User: Here is the target, an HTH LytTR-type domain-containing protein from Paenibacillus: MKIPVVRMKTTGDVDKDFVEIDLVKDVNFVYKWQKTKNSIECLAFFTSNGTYLALTTLREASISFSKYGYKPLDSSTLVNLSRIMETEPAENGSKITFIDHTVTFVRRKLI

And here is the starting nanobody: DVQLQASGGGSVQAGGSLRLSCVASQNLDDDWILGWYRQVPGSQRERVALIYEDDKSYAGSVEGRFTISRDNAKNSIYLQMNNLKPEDSAVYYCRAVLTSTYWGQGTQVTVSS

This is the structural model for those sequences.
């Protein structure tokens, strides 16, 4: 499933800043993001090639992305279960390592 | 370590059904992320189905035709494949993830038109 997104750290090149990403193949996890504390909330999509943004809510995404193997593993984060390589305990939840060796932390204890 | 043994593949005509099984060497409780992937020569493995706790998800190309299930008492994961198409022909691999990722050895599915 490909969706249109904008690069969080824009380069000024339209063809690099406005792209489609594949929710299953490209994205490790999704989280709530605001440019400033007074800005409209959007979702950040973490990929191996950078972080991208879309104007949608975590609530809508948790419903619509569940069919692509996403699961909310804390109040601000959706994780793509198909890209998880390993999990391990952390002080306040779990450390998740993805198949590209990047990591994130979630509050849900997975083991 | 965990060993996964996949079976149930074979040859079938389009429109037919197969049931794949994957038996683990140890108990796979609800903490495990379990799934089926498939691969054709020259391509990367692709997600077919996942099950985690009570949640199931499928690739769009198989949704409505394939069903993943688990039987914790038998340490087993299943893939029921209905209304098979030639494009479903692949080697199917089961996958189990907890502290590490474990793969089955694969089972060939061949669908003829």
């Amino acid at each position: 499933m490909k969706i249109p997104v904008v690069r969080m750290k824009t380069t000024g090149d339209v063809d690099k800043d406005f792209v489609e990403i594949d929710l299953v193949k490209d994205v490790n996890f999704v989280y709530k993001w605001q440019k400033t504390k007074n800005s409209i909330e959007c979702l950040a999509f973490f990929t191996s090639n950078g972080t991208y943004l879309a104007l949608t809510t975590l609530r809508e995404a948790s419903i619509s992305f569940s069919k692509y193997g996403y699961k909310p593993l804390d109040s601000s984060t959706l994780v793509n279960l198909s890209r998880i390589m390993e999990t391990e305990p952390a002080e306040n939840g779990s450390k998740i390592t993805f198949i590209d060796h990047t990591v994130t932390f979630v509050r849900r204890k997975l083991i | 370590d965990v060993q996964l043994q996949a079976s149930g593949g074979g040859s079938v005509q389009a429109g037919g059904s197969l049931r794949l099984s994957c038996v683990a060497s140890q108990n796979l409780d609800d903490d495990w992320i379990l799934g089926w992937y498939r691969q054709v020569p020259g391509s990367q493995r692709e997600r077919v189905a996942l099950i985690y706790e009570d949640d199931k998800s499928y690739a769009g190309s198989v949704e409505g035709r394939f069903t993943i299930s688990r039987d914790n008492a038998k340490n087993s994961i299943y893939l029921q494949m209905n209304n098979l198409k030639p494009e479903d022909s692949a080697v199917y691999y089961c996958r189990a993830v907890l502290t590490s990722t474990y793969w089955g050895q694969g089972t060939q599915v061949t669908v003829s038109s």

Where do they meet?

Advisor: All structures and outcomes here come from computation, not from binding measurements. Numbering is sequential along each chain, with no antibody scheme. The binder's CDR3 runs along the target strand around M85 and T87. Binder I33, L50 and Y52 gather at target L81, while binder E53 and D55 pair with target K71, and E53 also reaches target R108. Each variant is compared with the parent sequence, the best design so far.

User: If I introduce T99R in CDR3, does predicted binding go down?

Advisor: Yes, it drops. T99 only grazes target E86, T87 and I111. The longer arginine lies against target P89 and I111, so the contacts don't explain the decline. The parent sequence stays.

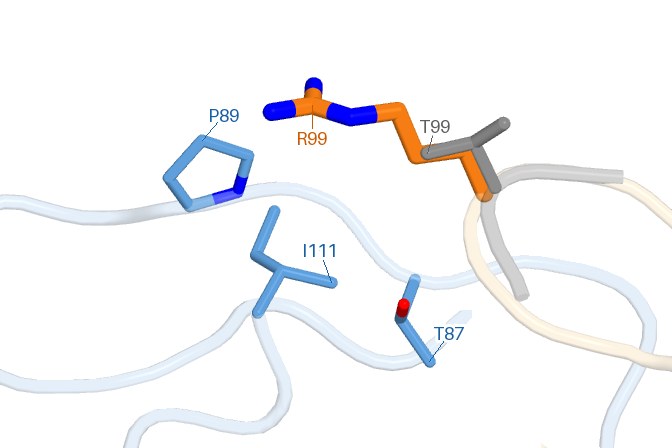
Binder edit T99R near target T87, P89 and I111, with the old side chain gray, the new one orange and target residues blue. In every panel, a dashed line is a polar contact in that particular model; the text goes by what most predictions agree on, which may be fewer bonds.

User: Claim: T99R combined with D31N in CDR1 makes a better predicted binder than the parent sequence. Agree or disagree?

Advisor: Agree, and both edits are kept. R99 again meets target P89 and I111, and now forms a backbone hydrogen bond with T87. D31 skims target L110 and I111; N31 skims only L110. Since T99R alone loses, D31N appears to make the difference, perhaps by removing a charge near hydrophobic side chains.

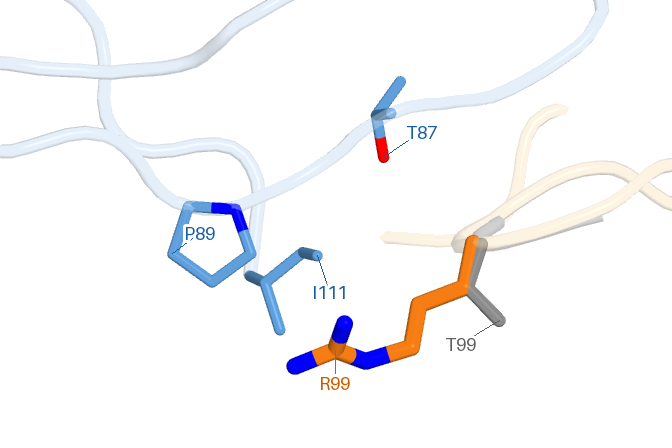
T99R beside target T87, P89 and I111.

User: Is the binder predicted to be worse after D29N in CDR1 and Y52F in CDR2?

Advisor: No, it is better, and this becomes the parent sequence. Position 29 has no lasting target contact either way. F52 rests against target K71 and L81 as tyrosine does, while R99 leaves target P89. Shedding a hydroxyl may suit the greasy surface around L81, but the two edits can't be separated.

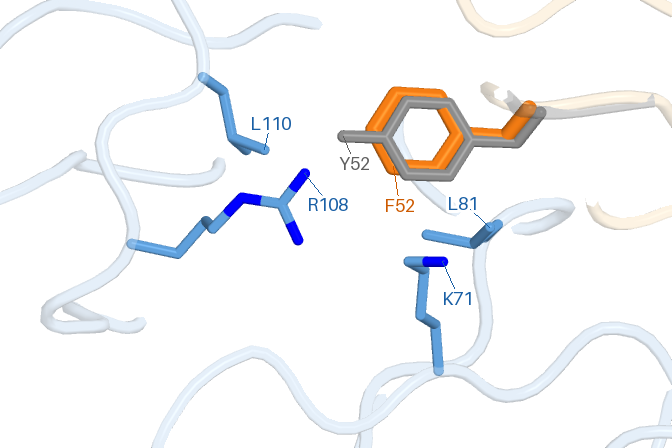
Y52F among target K71, L81, R108 and L110.

User: What verdict do the predictions give I33T in CDR1 with L98G in CDR3?

Advisor: Strongly unfavourable. In the parent sequence, I33 sits against target L81 and I84, and L98 bonds through its backbone to target T87. The variant can't be placed reliably on the target. A smaller, polar residue at 33 or a floppier loop at 98 could be responsible.

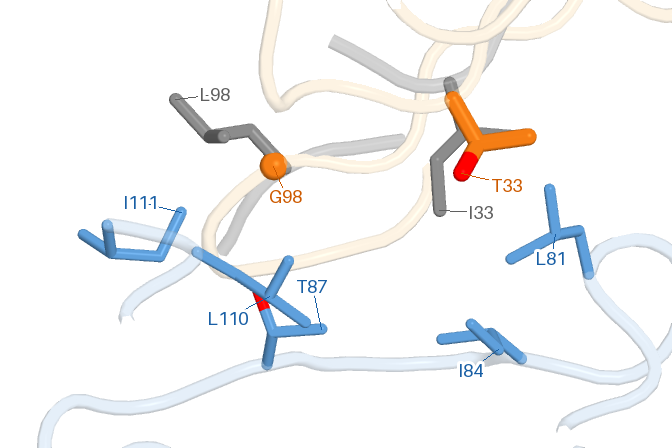
I33T and L98G with target L81, I84, T87, L110 and I111.

User: If I introduce S57R in CDR2 and L98Q, does modelled binding go down?

Advisor: Yes, sharply. R57 keeps serine's contact with target K67 and adds a hydrogen bond to the S66 backbone. Q98 keeps the backbone bonds to target T87 and touches I111. Binder N31 and R47 gain contacts too, so the contacts don't account for the loss. Arginine beside a lysine might carry an electrostatic cost.

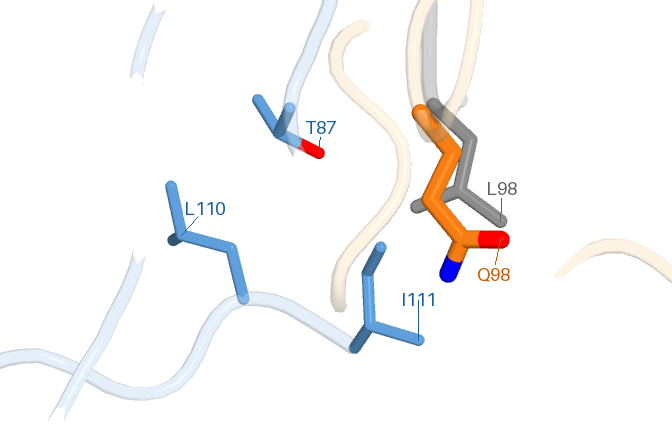
L98Q near target T87, L110 and I111.

User: Claim: the E53Y variant, in CDR2, is a better predicted binder. Agree or disagree?

Advisor: Disagree; it is far worse. E53 forms salt bridges with target K71 and R108, whereas tyrosine merely brushes R108. Binder I33 also slips off target I84. This single edit suggests that the positive patch needs a negative partner.

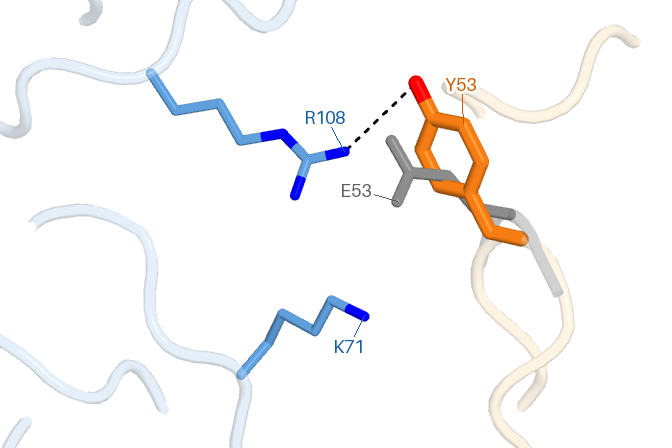
E53Y facing target K71 and R108.

User: Is the binder expected to be worse after S57A?

Advisor: No, it improves, and S57A joins the parent sequence. Serine lies against target K67, while alanine settles against Y68. Framework R47 also gains contact with target V24 and hydrogen bonds to S82 and the Y68 backbone. A small nonpolar group probably fits this helix more snugly.

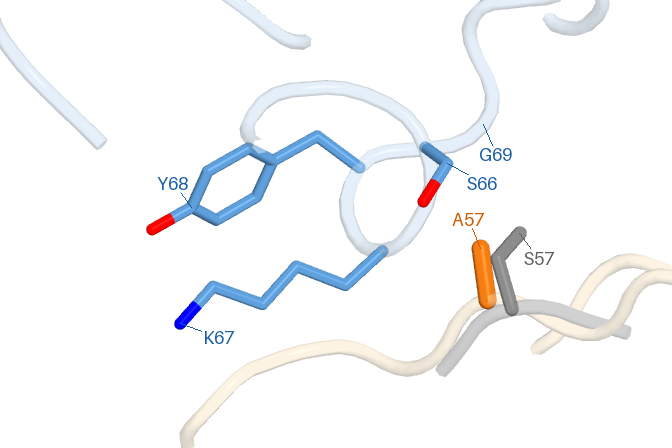
S57A beside target S66, K67, Y68 and G69.

User: What is the predicted verdict on F52T with R99V?

Advisor: Very unfavourable. In the parent sequence, F52 spans target K71, L81 and R108, and R99 bonds to the T87 backbone and touches I111. No dependable binding arrangement emerges for the variant. Threonine likely can't cover what the ring covers, though valine may share the blame.

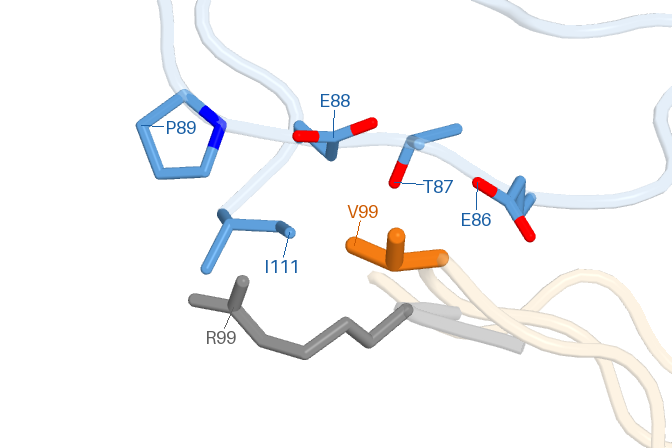
R99V near target E86, T87, P89 and I111, with the variant laid onto the parent sequence's pose.

User: If I introduce K56S in CDR2 and T101G in CDR3, does computed binding go down?

Advisor: Yes, by a lot. Position 56 only grazes target S66 before and after. G101 keeps the backbone pairing with target M85 but lacks threonine's side-chain hydrogen bond to that backbone, and R99 regaining target P89 doesn't compensate. The missing hydroxyl is a plausible cause, though not isolated.

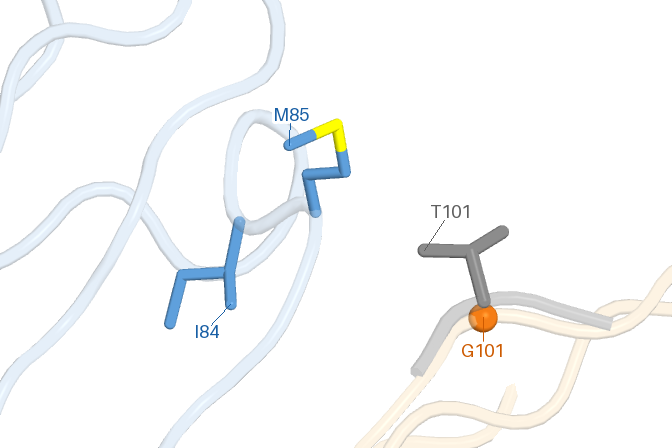
T101G beside target I84 and M85.

User: Claim: D55E in CDR2 with R99N is predicted to beat the parent sequence. Agree or disagree?

Advisor: Disagree; it is worse. The longer E55 preserves aspartate's salt bridge with target K71. N99 loses the backbone bond to target T87 and the contact with I111, and just skims E86 and T87. That loosening may be the cost, but D55E could contribute.

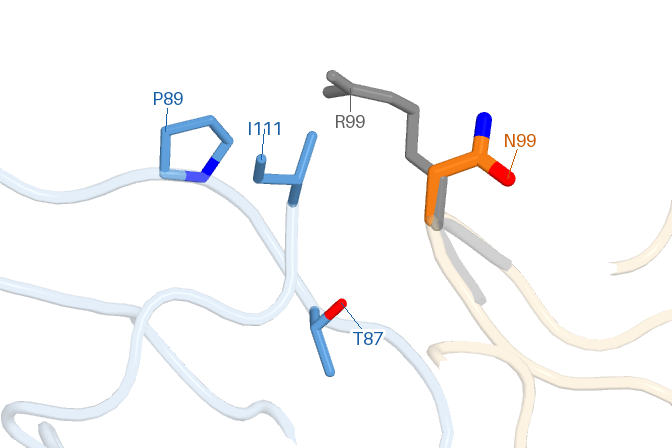
R99N near target T87, P89 and I111.

User: Is the binder predicted to be worse after L50H in CDR2 and R95I in CDR3?

Advisor: Yes, much worse. L50 nestles against target L81 and S82, and R95 donates hydrogen bonds to the backbone of target S82 and I84. The variant's placement is uncertain. Histidine brings polarity to a hydrophobic contact, and isoleucine's side chain can't donate hydrogen bonds, so either could be at fault.

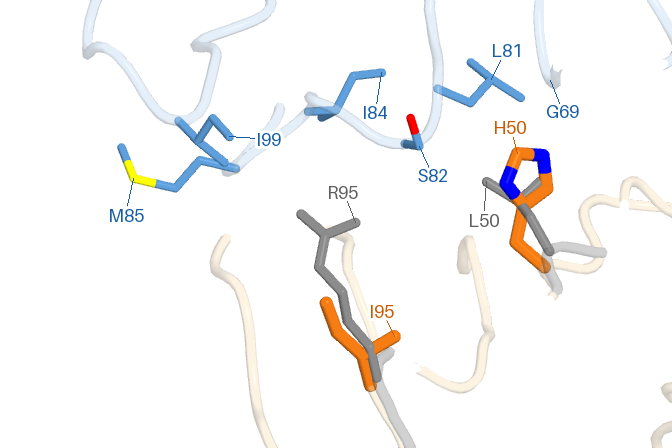
L50H and R95I around target L81, S82, I84 and M85.

User: What verdict do the predictions give L50I with S100G in CDR3?

Advisor: Neutral, so the parent sequence stays. I50 meets target L81 and S82 as leucine does, and position 100 remains at the fringe of target M85 and E86. Elsewhere, binder N29 and N31 bond to the target I111 backbone and F52 reaches L110, while L98 and R99 leave I111 and R99 loses its T87 bond. These shifts may cancel out.

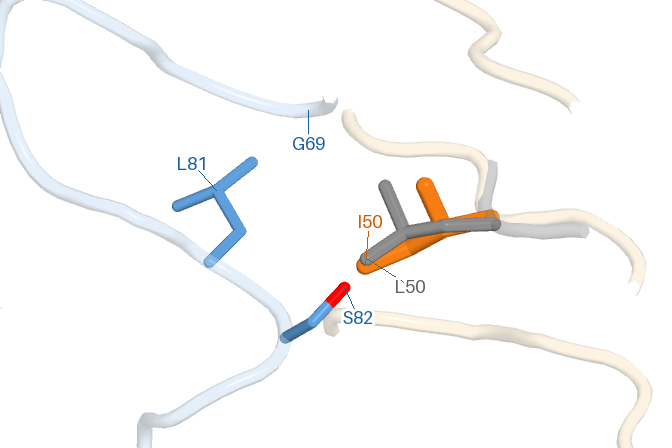
L50I beside target G69, L81 and S82.

User: If I introduce L98Y, does predicted binding go down?

Advisor: No, it goes up, and Y98 is carried forward. Tyrosine keeps leucine's contact with target I111 but gives up its backbone bonds to T87. Binder R99 strengthens its own backbone bonding to T87, and F52 reaches target L110. The larger ring seems to reseat the loop favourably against this hydrophobic stretch.

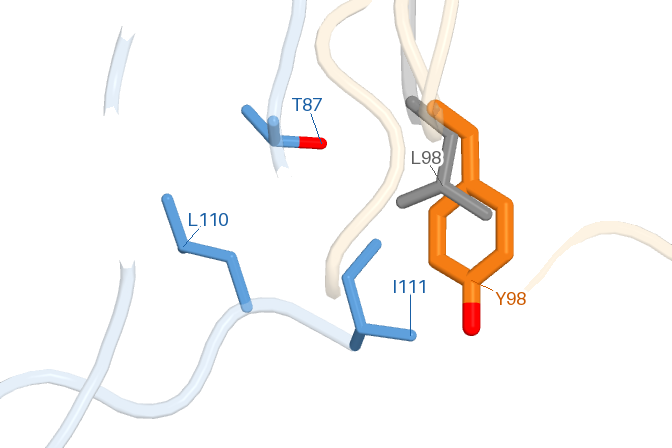
L98Y near target T87, L110 and I111.

User: Claim: R99T with T101V makes a better modelled binder. Agree or disagree?

Advisor: Disagree; it is far worse. Both positions keep their backbone pairing, but T99 loses target I111 and some bonding to T87, where Y98 gains a bond. V101 touches target M85 yet can't make threonine's side-chain hydrogen bond. Binder F52 also loses target R108 and L110. As with T101G, the hydroxyl is implicated, again alongside another edit.

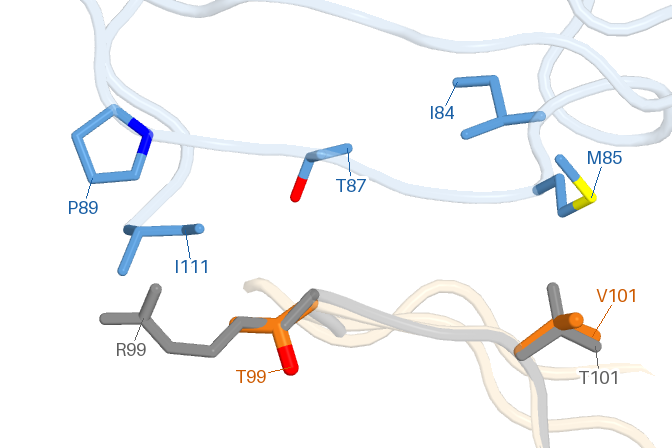
R99T and T101V with target I84, M85, T87, P89 and I111.

User: Is the binder expected to be worse after I33Y and Y98F?

Advisor: Yes, far worse. In the parent sequence, I33 fits against target L81 and I84, and Y98 against I111. The variant has no trustworthy bound model. Y98F removes only a hydroxyl, so crowding by a bulky ring at 33 is my guess.

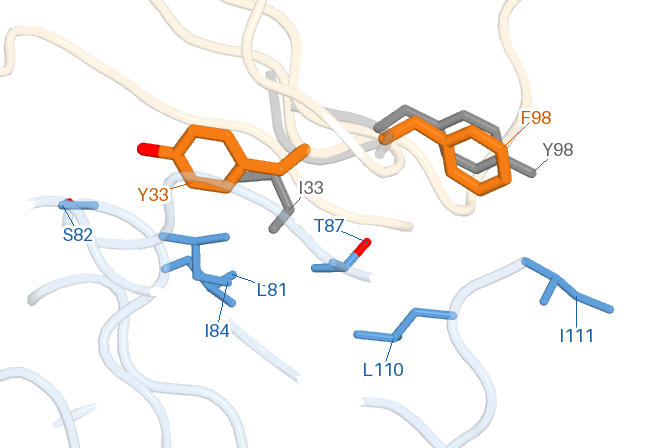
I33Y and Y98F with target L81, I84, L110 and I111.

User: What is the predicted verdict on R99G?

Advisor: Neutral; the parent sequence keeps R99. Glycine loses the contact with target I111, and binder I33 loses target I84, but the backbone bonds to target T87 survive. In this setting, position 99 apparently contributes mainly through its backbone.

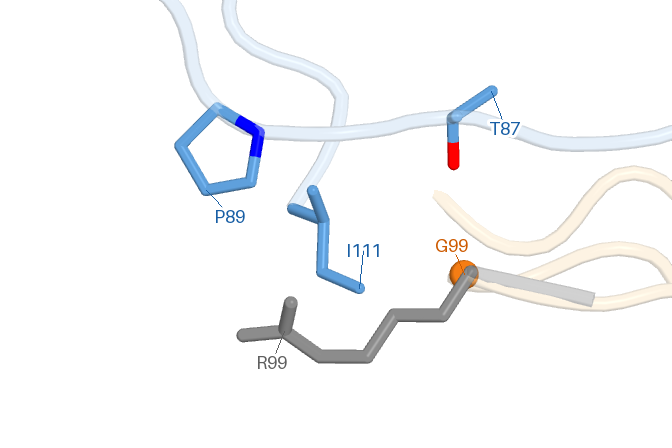
R99G near target T87, P89 and I111.

User: If I introduce Y98D, does computed binding go down?

Advisor: Yes, steeply. D98 gains a backbone bond to target T87 but abandons I111. Binder F52 loses target R108, R95 loses its bond to target S82, and R99 loses some bonding to T87. A short, charged side chain probably suits this hydrophobic spot poorly.

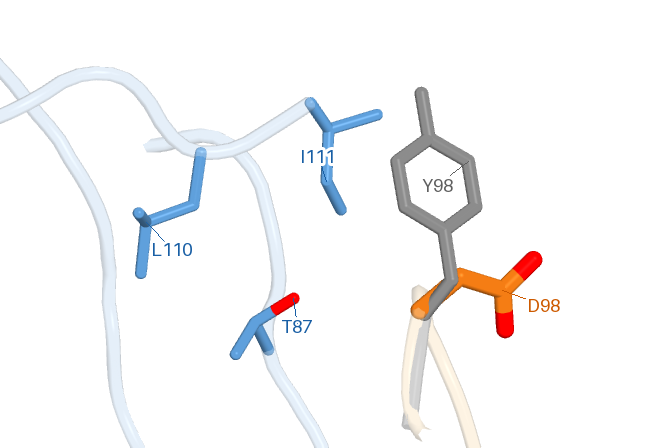
Y98D near target T87, L110 and I111.

User: Claim: I33Y with R99S is predicted to bind better. Agree or disagree?

Advisor: Disagree; it is much worse. With no reliable placement, neither I33's contacts with target L81 and I84 nor R99's with T87 and I111 have a clear counterpart. Position 99 tolerates glycine, and both I33Y variants fail alike, which points toward the tyrosine without proving it.

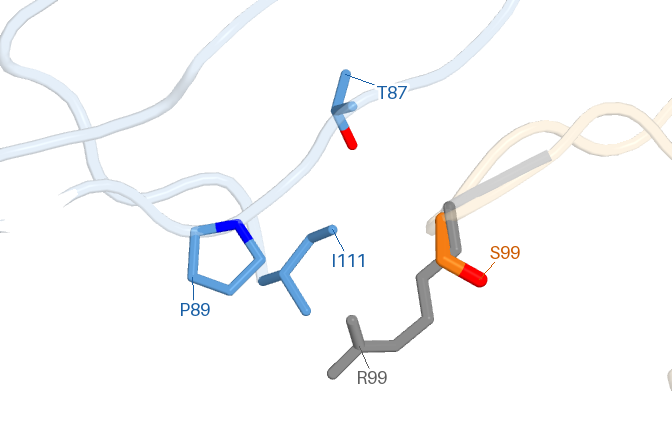
R99S near target T87, P89 and I111.

User: Is the binder predicted to be worse after F52T and E53R?

Advisor: Yes, far worse, and the variant finds no convincing position on the target. F52 covers target K71, L81, R108 and L110, while E53 pairs with K71 and R108. Threonine removes the ring and arginine sets a positive charge against positive partners; either could undo the interface.

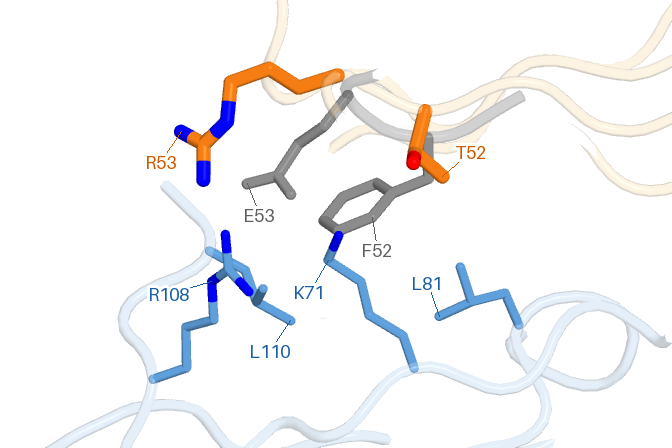
F52T and E53R among target K71, L81, R108 and L110.

User: Which design comes out best overall?

Advisor: The one carrying D29N, D31N, Y52F, S57A, L98Y and T99R. It is predicted to bind far better than the start, with a confidently modelled interface.

Its sequence is: DVQLQASGGGSVQAGGSLRLSCVASQNLNDNWILGWYRQVPGSQRERVALIFEDDKAYAGSVEGRFTISRDNAKNSIYLQMNNLKPEDSAVYYCRAVYRSTYWGQGTQVTVSS

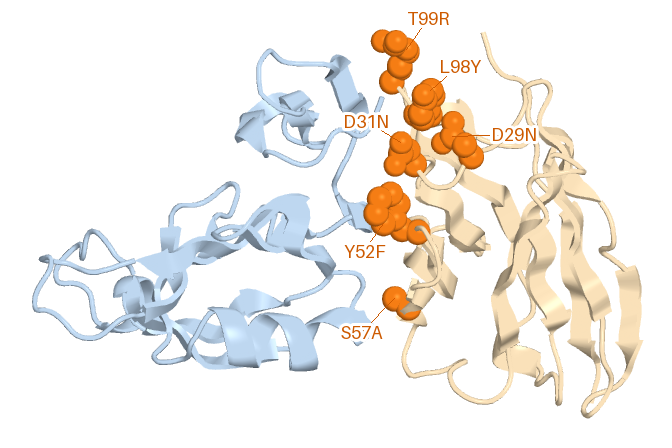
The whole final complex, with the target pale blue, the binder pale orange and side chains that differ from the start as orange spheres.

User: So what does this target want from a binder?

Advisor: The predictions favour hydrophobic cover around target L81: isoleucine at binder 33, leucine or perhaps isoleucine at 50, and phenylalanine at 52. Beside that, they favour acids at binder 53 and 55 facing target K71, with E53 also reaching R108. Alanine suits binder 57 against target Y68, tyrosine suits 98 against target I111, and neutral asparagine appears preferable to aspartate at 31.

They also favour hydrogen bonds to the target's backbone: from binder R47 to Y68, R95 to S82 and I84, T101 to M85, and the main chain of 99 to T87, where the arginine side chain seems dispensable.

Avoid losing the acid at 53 or putting aspartate at 98, each a large predicted loss alone. On evidence from paired edits only, be wary of threonine or tyrosine at 33, shrinking 52, arginine at 57, L50H with R95I, and removing the hydroxyl at 101. Extra contacts alone don't guarantee better predicted binding.